Q: The target is an RNase H type-1 domain-containing protein from Zophobas morio.

Target sequence: MNDNNSKGRADIDIYVDSAKTDSGSGAGIYSEQLNAQISVPLGTHTSVLQTELMGIMLGARIVAEREIGNKSIRILTDSKSALLALDSYMVRSGLVWECRQTLRYVTQRNSVELCWLKGHSGNEGNERTEEMAKRVARMRF

Starting minibinder: PEDTVTIQQLLAVFDYLSPERGRRALRAAIREYGSPAAGIRAVVAELARADDFFPRLRRSYPDYSEAELRRILGL

Predicted complex (target, then binder):
């Protein structure tokens, strides 16, 4: 079954997205099953790679912090470049290292997949997460 | 699904290859196969042919046998 939007094949779906605007950047995650709706403003000096990595990191961190185990989990993104961010020296090595360790911890306890959505697919979770990331990206501090 | 991989497949590439080699291999494979998931799967399959791939991978996953790791990696 290849329809991951209509019935919720995995136990937990976590939508991640990021946004850049003229005012700054933001990242967000949304998961109905976790009752999680989190966004973080990333300021004006965050690179594209850092922004995309933060989205994945937020998703993985929630799973780890809630000590979730024995679940099937999908992390859903529309960013093809997110892979390159996980091993990019252009992102500070501490963030890359933390993301990889968090993902390792989560995958030792759960079945975790990374799924690439086609952009602007009408998926409510992806659209909601995109709006959240855009809103916090515009925040001024 | 053609646009899905396990996180273990992704981490296996980065754990085995140096950062520069990992990025280069993934970029090339994604370009050749046209999707991130297909590219990652191709790289994992190639790396699994190396004699030291599973011994090194088991350092990160000491509780798994090679057979279990093959199933997890889709091999």

The complexes here are computer models, and every binding outcome is a prediction drawn from them.

Trial 1 combines D3L and Y61N in binder loops. Asp3 rests against target Trp116, their backbones hydrogen-bonded, and Tyr61 touches target Gln108. What is the expected outcome?

A: Probably much weaker binding, so the starting design remains the baseline. No reliable binding arrangement emerges. Losing a polar side chain at 3 or an aromatic ring at 61 could be responsible.

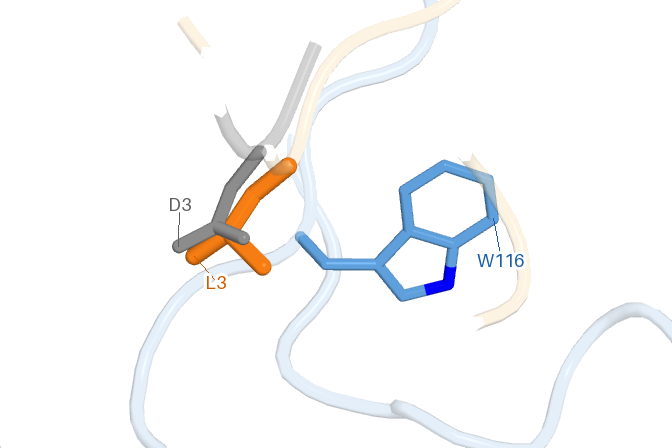
D3L beside target Trp116, with the old side chain gray, the new one orange and target residues blue. These views use one predicted model apiece and draw its polar contacts as dashes; the text follows the consensus of the predictions, so the two can differ.

Q: Trial 2 pairs I7L with R27M. Ile7, in the binder's first helix, sits against target Leu103, Thr107 and Val112, while Arg27, in the second, grazes target Leu84. Does the pair hurt or help?

A: Neither, by prediction, and the baseline stays. Leu7 keeps those neighbors and adds target Leu114, while Met27 settles against Leu84. Exchanging similar hydrophobic side chains at 7 seems tolerable here.

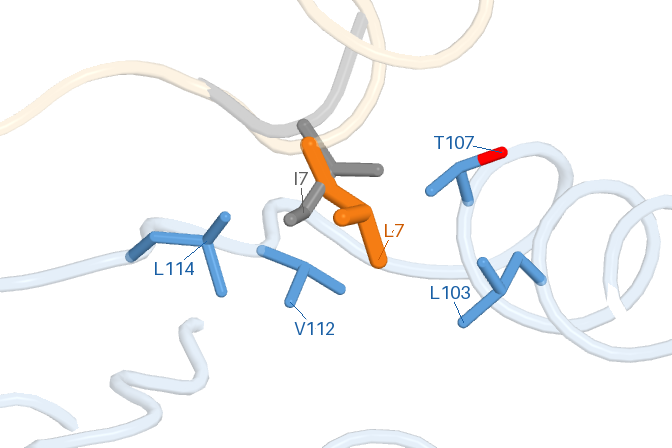
I7L among target Leu103, Thr107, Val112 and Leu114.

Q: Trial 3 makes I7P and L10R. Binder Ile7 also bonds backbone to backbone with target Val112, and Leu10, a helical turn along, touches target Leu83 and Leu86. Does this bring stronger binding?

A: No, predicted binding weakens sharply, with no dependable placement. Proline lacks the amide hydrogen for donating a backbone bond, and arginine brings charge to a greasy patch. Either could be costly.

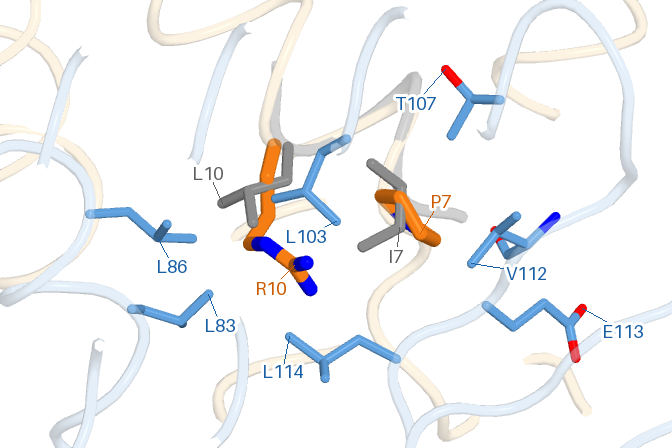
I7P and L10R overlaid on the earlier pose, near target Leu83, Leu86, Leu103 and Val112.

Q: Trial 4 puts T4I and T6N in the binder's short strand. Thr4 touches target Glu113, and Thr6 brushes target Val112 and Glu113. Would this variant outcompete the baseline?

A: No, it would plausibly lose by a wide margin, and its position is uncertain. Threonine suits strands better than asparagine, so pairing with the target's strand may suffer, though T4I could also contribute.

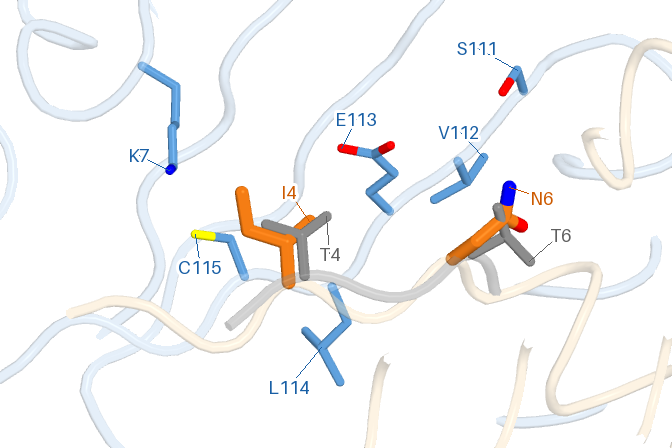
T4I and T6N along target Ser111 to Cys115.

Q: Trial 5 brings L10F and L11K. Binder Leu10 meets target Leu83 and Leu86, and Leu11 lies against target Arg100, Leu103 and Arg104. Is that positive, negative or null for affinity?

A: Strongly negative, most likely, with no settled complex. Lysine would put positive charge near two arginines, and phenylalanine may be too bulky, but their effects cannot be separated.

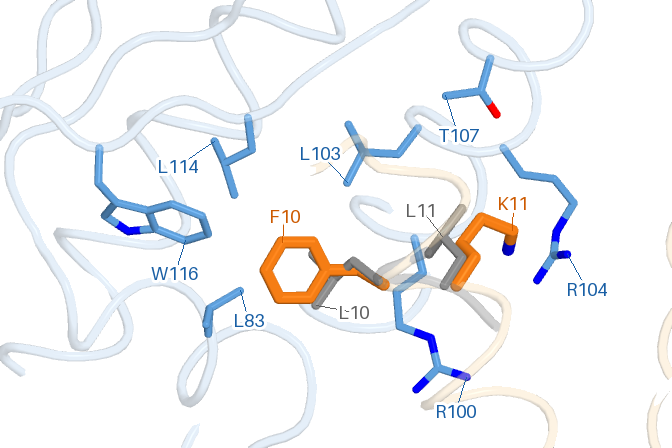
L10F and L11K overlaid on the earlier pose, near target Leu83, Arg100, Leu103 and Arg104.

Q: Trial 6 uses D3M and L10T, replacing binder Asp3 by target Trp116 and binder Leu10 by target Leu83 and Leu86. What outcome is expected?

A: Probably greatly diminished binding, with no trustworthy docking. Threonine offers less hydrophobic surface and favors helices less than leucine, while methionine removes the polar group at 3. Either may matter.

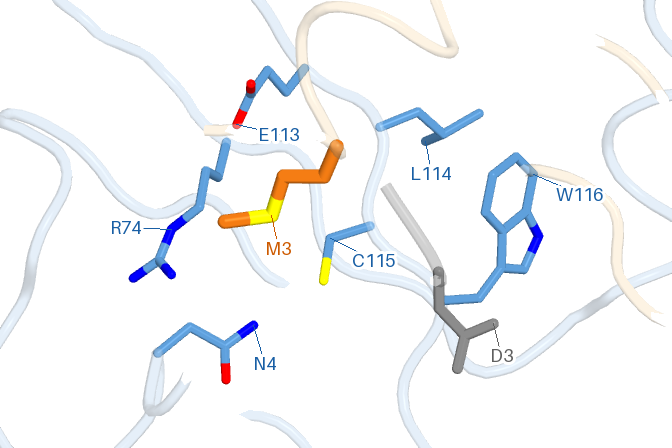
D3M overlaid on the earlier pose, near target Leu114, Cys115 and Trp116.

Q: Trial 7 is P36Q alone. Pro36, in the binder's third helix, touches target Lys80, Leu83 and Trp116. Does it hurt or help?

A: Neither, in the prediction, so the baseline stands. Gln36 keeps the Trp116 contact and hydrogen-bonds to the Lys80 backbone, while binder Arg27 gains a salt bridge to target Asp87. New polar contacts may offset the lost proline packing.

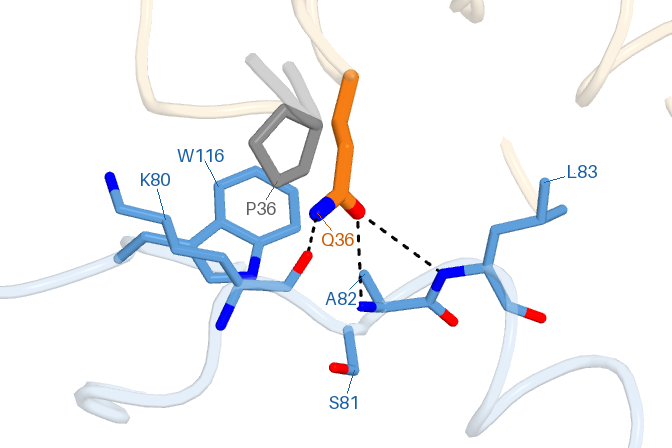
P36Q near target Lys80, Leu83 and Trp116.

Q: Trial 8 combines T6A and S18K. Binder Thr6 only skims target Val112 and Glu113, and Ser18, in a loop, skims target Asp87. Does binding strengthen?

A: No, it is predicted to weaken greatly, and the binder finds no clear position. Such faint contacts do not explain this. Thr6 might support the binder's local shape, but neither of its replacements comes alone.

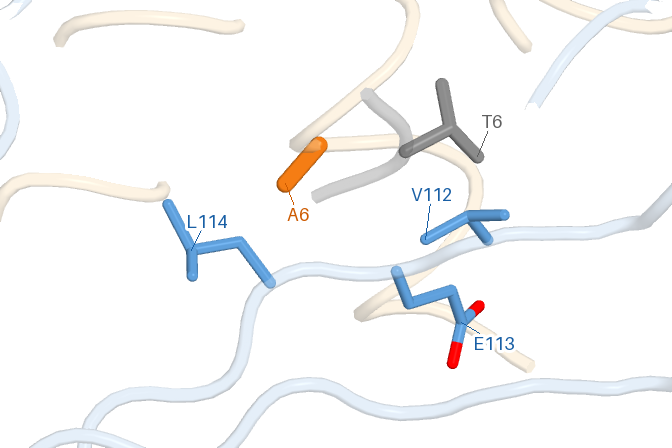
T6A overlaid on the earlier pose, beside target Val112, Glu113 and Leu114.

Q: Trial 9 is S60N, in the binder's fourth helix, where the Ser60 backbone hydrogen-bonds to target Gln108. Would it outcompete the baseline?

A: Yes, plausibly it would, and it becomes the baseline. Asn60 keeps that bond and reaches target Arg104. Binder Tyr61 gains a hydrogen bond to target Thr107, and binder Gln8 one to the target Asn110 backbone, although binder Leu10 leaves target Leu86. The larger polar side chain may seat this edge more snugly.

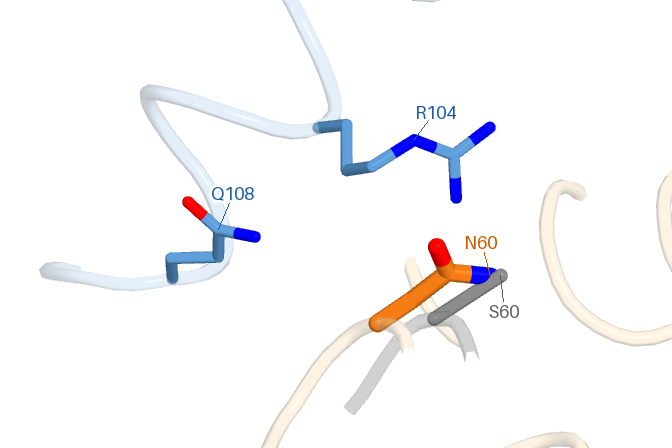
S60N beside target Arg104 and Gln108.

Q: Trial 10 is Y61F. Binder Tyr61 now hydrogen-bonds to target Thr107 and lies against it and Gln108. How does that rate for affinity?

A: Strongly negative, most likely, leaving no credible binding arrangement. Only the hydroxyl is removed, which suggests it matters, whether by bonding to the target or by steadying the binder's loop.

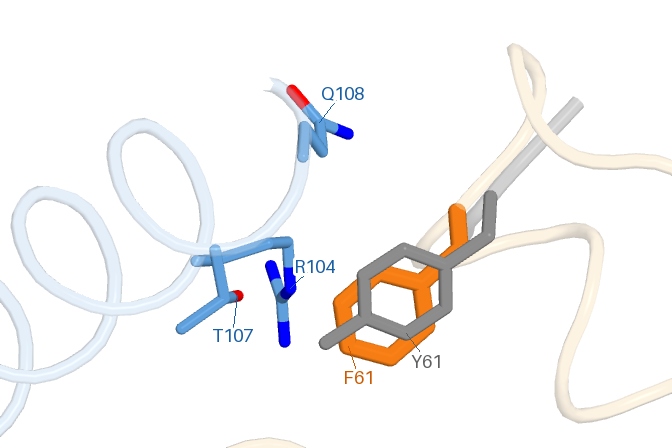
Y61F near target Arg104, Thr107 and Gln108.

Q: Trial 11 pairs D3T with G22L. Binder Asp3 adjoins target Trp116, and Gly22, in the second helix, lightly meets target Asp87. What is expected?

A: Probably diminished binding. Thr3 keeps the backbone bond to Trp116 but no longer nestles against it, and Leu22 finds no lasting partner. Binder Tyr61 also loses target Thr107, so the cost may come from a small shift across the interface.

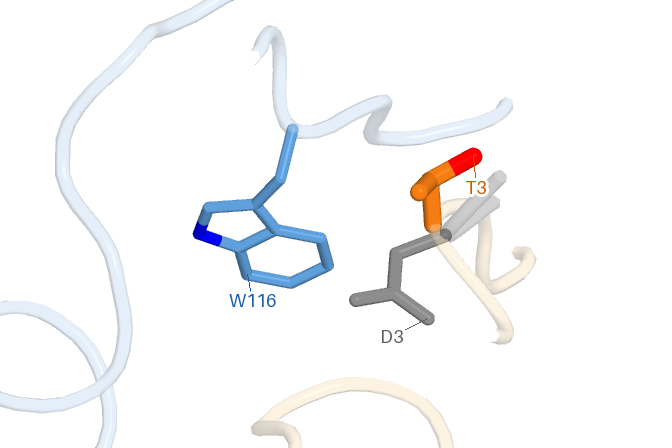
D3T beside target Trp116.

Q: Trial 12 is E2M. Glu2, in the binder's opening loop, has no consistent target contact. Does this hurt or help?

A: It is predicted to hurt. Met2 reaches target Leu76 and Leu117, but binder Gln8 loses its bond to target Asn110, and binder Leu11 leaves target Leu103. A hydrophobic gain at the tip may pull more central contacts loose.

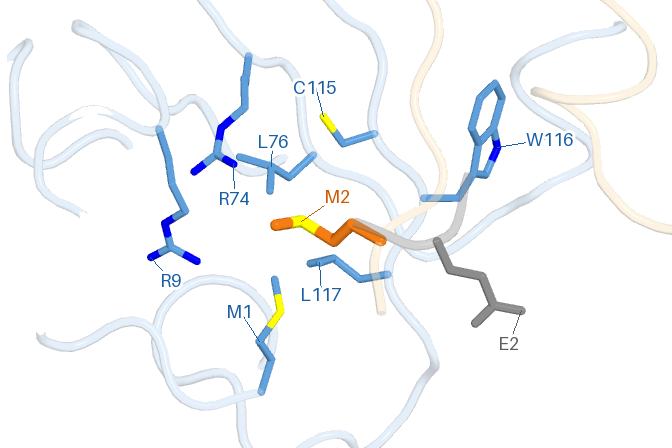
E2M near target Leu76, Trp116 and Leu117.

Q: Trial 13 is F14D, in the binder's first helix, where Phe14 currently touches target Asp87. Does it bring stronger binding?

A: No, predicted binding weakens. Asp14 forms a salt bridge with target Arg100, but binder Leu11 loses target Leu103 and binder Pro36 loses target Trp116. Aspartate is short and a poor helix former, so the bridge may not repay the lost ring.

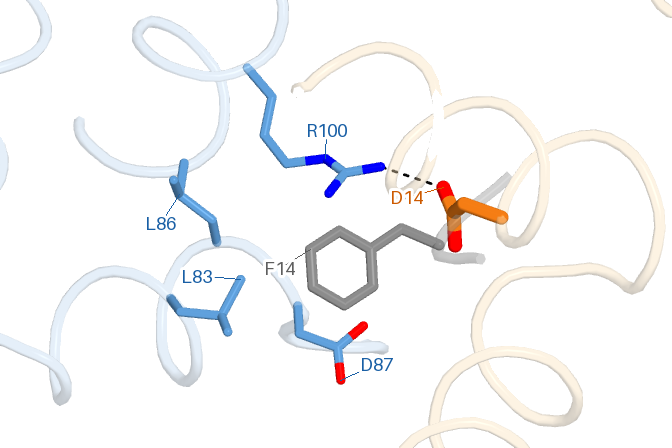
F14D near target Leu86, Asp87 and Arg100.

Q: Trial 14 makes L10M and I40V. Binder Leu10 and Ile40, the latter in the third helix, both touch target Leu83. Would this outcompete the baseline?

A: No, plausibly it would lose. Met10 spreads across target Leu83, Leu86 and Leu114, but Val40 hardly reaches Leu83, and binder Tyr64 loses a hydrogen bond to the target Thr107 backbone. A flexible methionine and a shorter valine may fit less firmly.

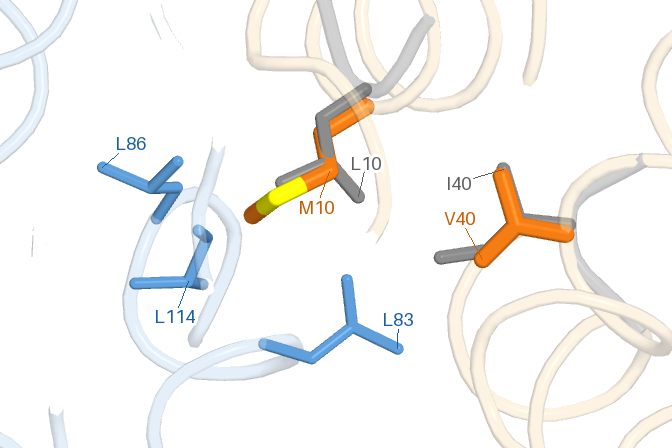
L10M and I40V near target Leu83, Leu86 and Leu114.

Q: Trial 15 combines D3N and F14E. Binder Asp3 has its backbone bond and packing with target Trp116, and binder Phe14 touches target Asp87. How does that rate for affinity?

A: Strongly positive, most likely, and this becomes the baseline. Asn3 keeps its contacts and adds a hydrogen bond to the Trp116 backbone. Glu14 forms a salt bridge with target Arg100 and lies against target Tyr89. The binder shifts, with its Thr4 and Gln8 bonding to the backbones of target Leu114 and Val112, and its Leu10 trading target Leu83 for Tyr89.

Asparagine's amide can donate a hydrogen bond where aspartate cannot, and glutamate has more reach and helix preference than aspartate. Both may help, but neither substitution is isolated.

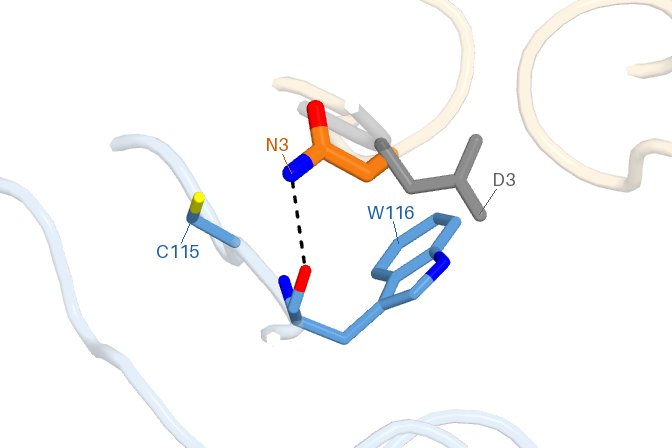
D3N beside target Cys115 and Trp116.

Q: Trial 16 pairs I7L with R23P. Binder Ile7 still meets target Leu103, Thr107 and Val112. Arg23, in the second helix, touches target Met90, close to the like charge of target Arg100. What is expected?

A: Probably much weaker binding. Leu7 lacks the Leu103 contact, Pro23 only grazes target Asp87, and the binder shifts, losing the new Thr4 and Gln8 bonds. Proline may disturb the helix by more than relieving repulsion is worth, though I7L could share the blame.

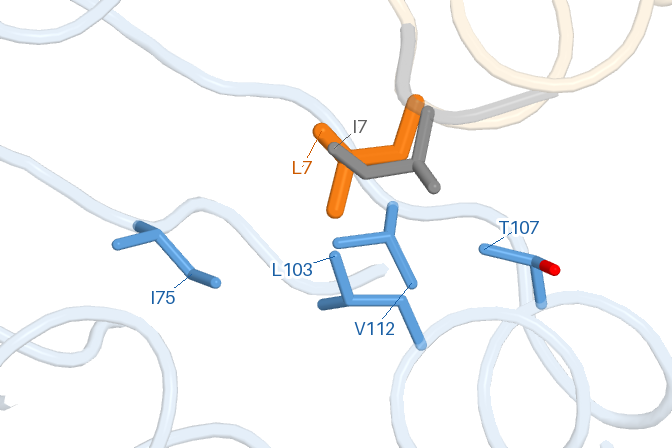
I7L near target Leu103, Thr107 and Val112.

Q: Trial 17 joins I7L, at that same hydrophobic site, with D63Y. Asp63, in a binder loop, has no regular target partner. Does the pair hurt or help?

A: By prediction it hurts badly, and no convincing complex forms. The contacts leave the cause open. Leucine seems tolerated in trial 2, so either this baseline is more particular about position 7 or Tyr63 upsets its loop.

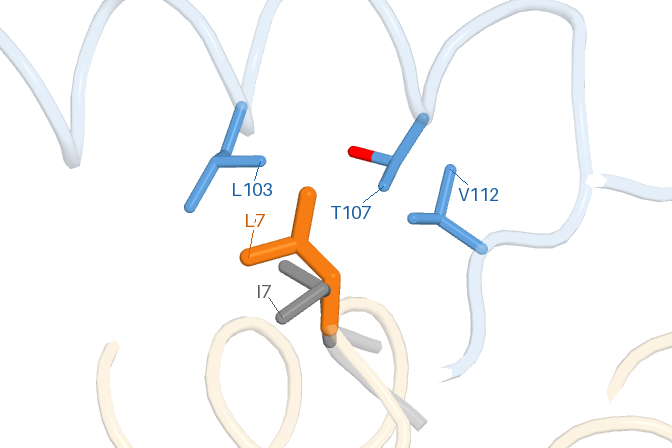
I7L overlaid on the earlier pose, near target Leu103, Thr107 and Val112.

Q: Which design is best overall?

A: The trial 15 design, carrying S60N, D3N and F14E. It is predicted to bind far better than the start, with a confidently modeled interface.

Its sequence is: PENTVTIQQLLAVEDYLSPERGRRALRAAIREYGSPAAGIRAVVAELARADDFFPRLRRNYPDYSEAELRRILGL

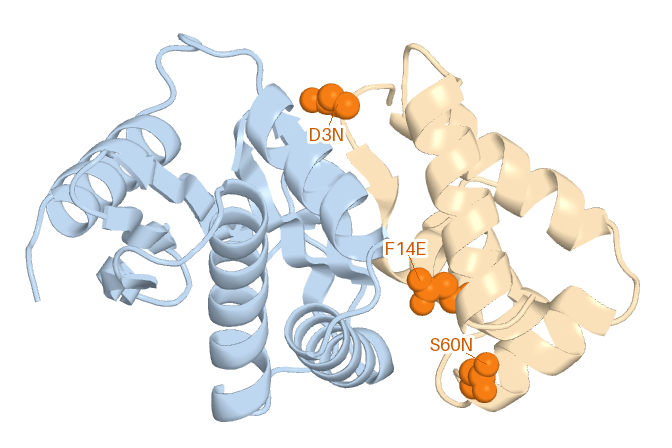
The whole final complex, with the target pale blue, the binder pale orange and side chains that differ from the start as orange spheres.

Q: What does this target want from a binder?

A: The predictions favor backbone pairing along the target's Val112 to Trp116 strand, through binder positions 3, 5 and 7, with further hydrogen bonds from Thr4 and Gln8. The best design has a small, neutral amide at 3 and keeps threonine at 6.

They also favor hydrophobic side chains on the binder's first helix: Ile7 against target Leu103, Thr107 and Val112, Leu10 against Tyr89, and Leu11 against Arg104. Beside these, acidic Glu14 and Asp15 pair with target Arg100 and Arg104. The binder's second helix covers target Met90, and its Glu20 pairs with target Arg92. Near target Thr107 and Gln108, the preference is for asparagine at 60 and tyrosine, hydroxyl included, at 61.

Single substitutions argue against methionine at 2, aspartate at 14 and phenylalanine at 61. Paired ones suggest, less firmly, avoiding proline at 7 or 23, positive charge at 10 or 11, and hydrophobic side chains at 3. A new contact alone is no assurance of better predicted binding, especially when others loosen as it forms.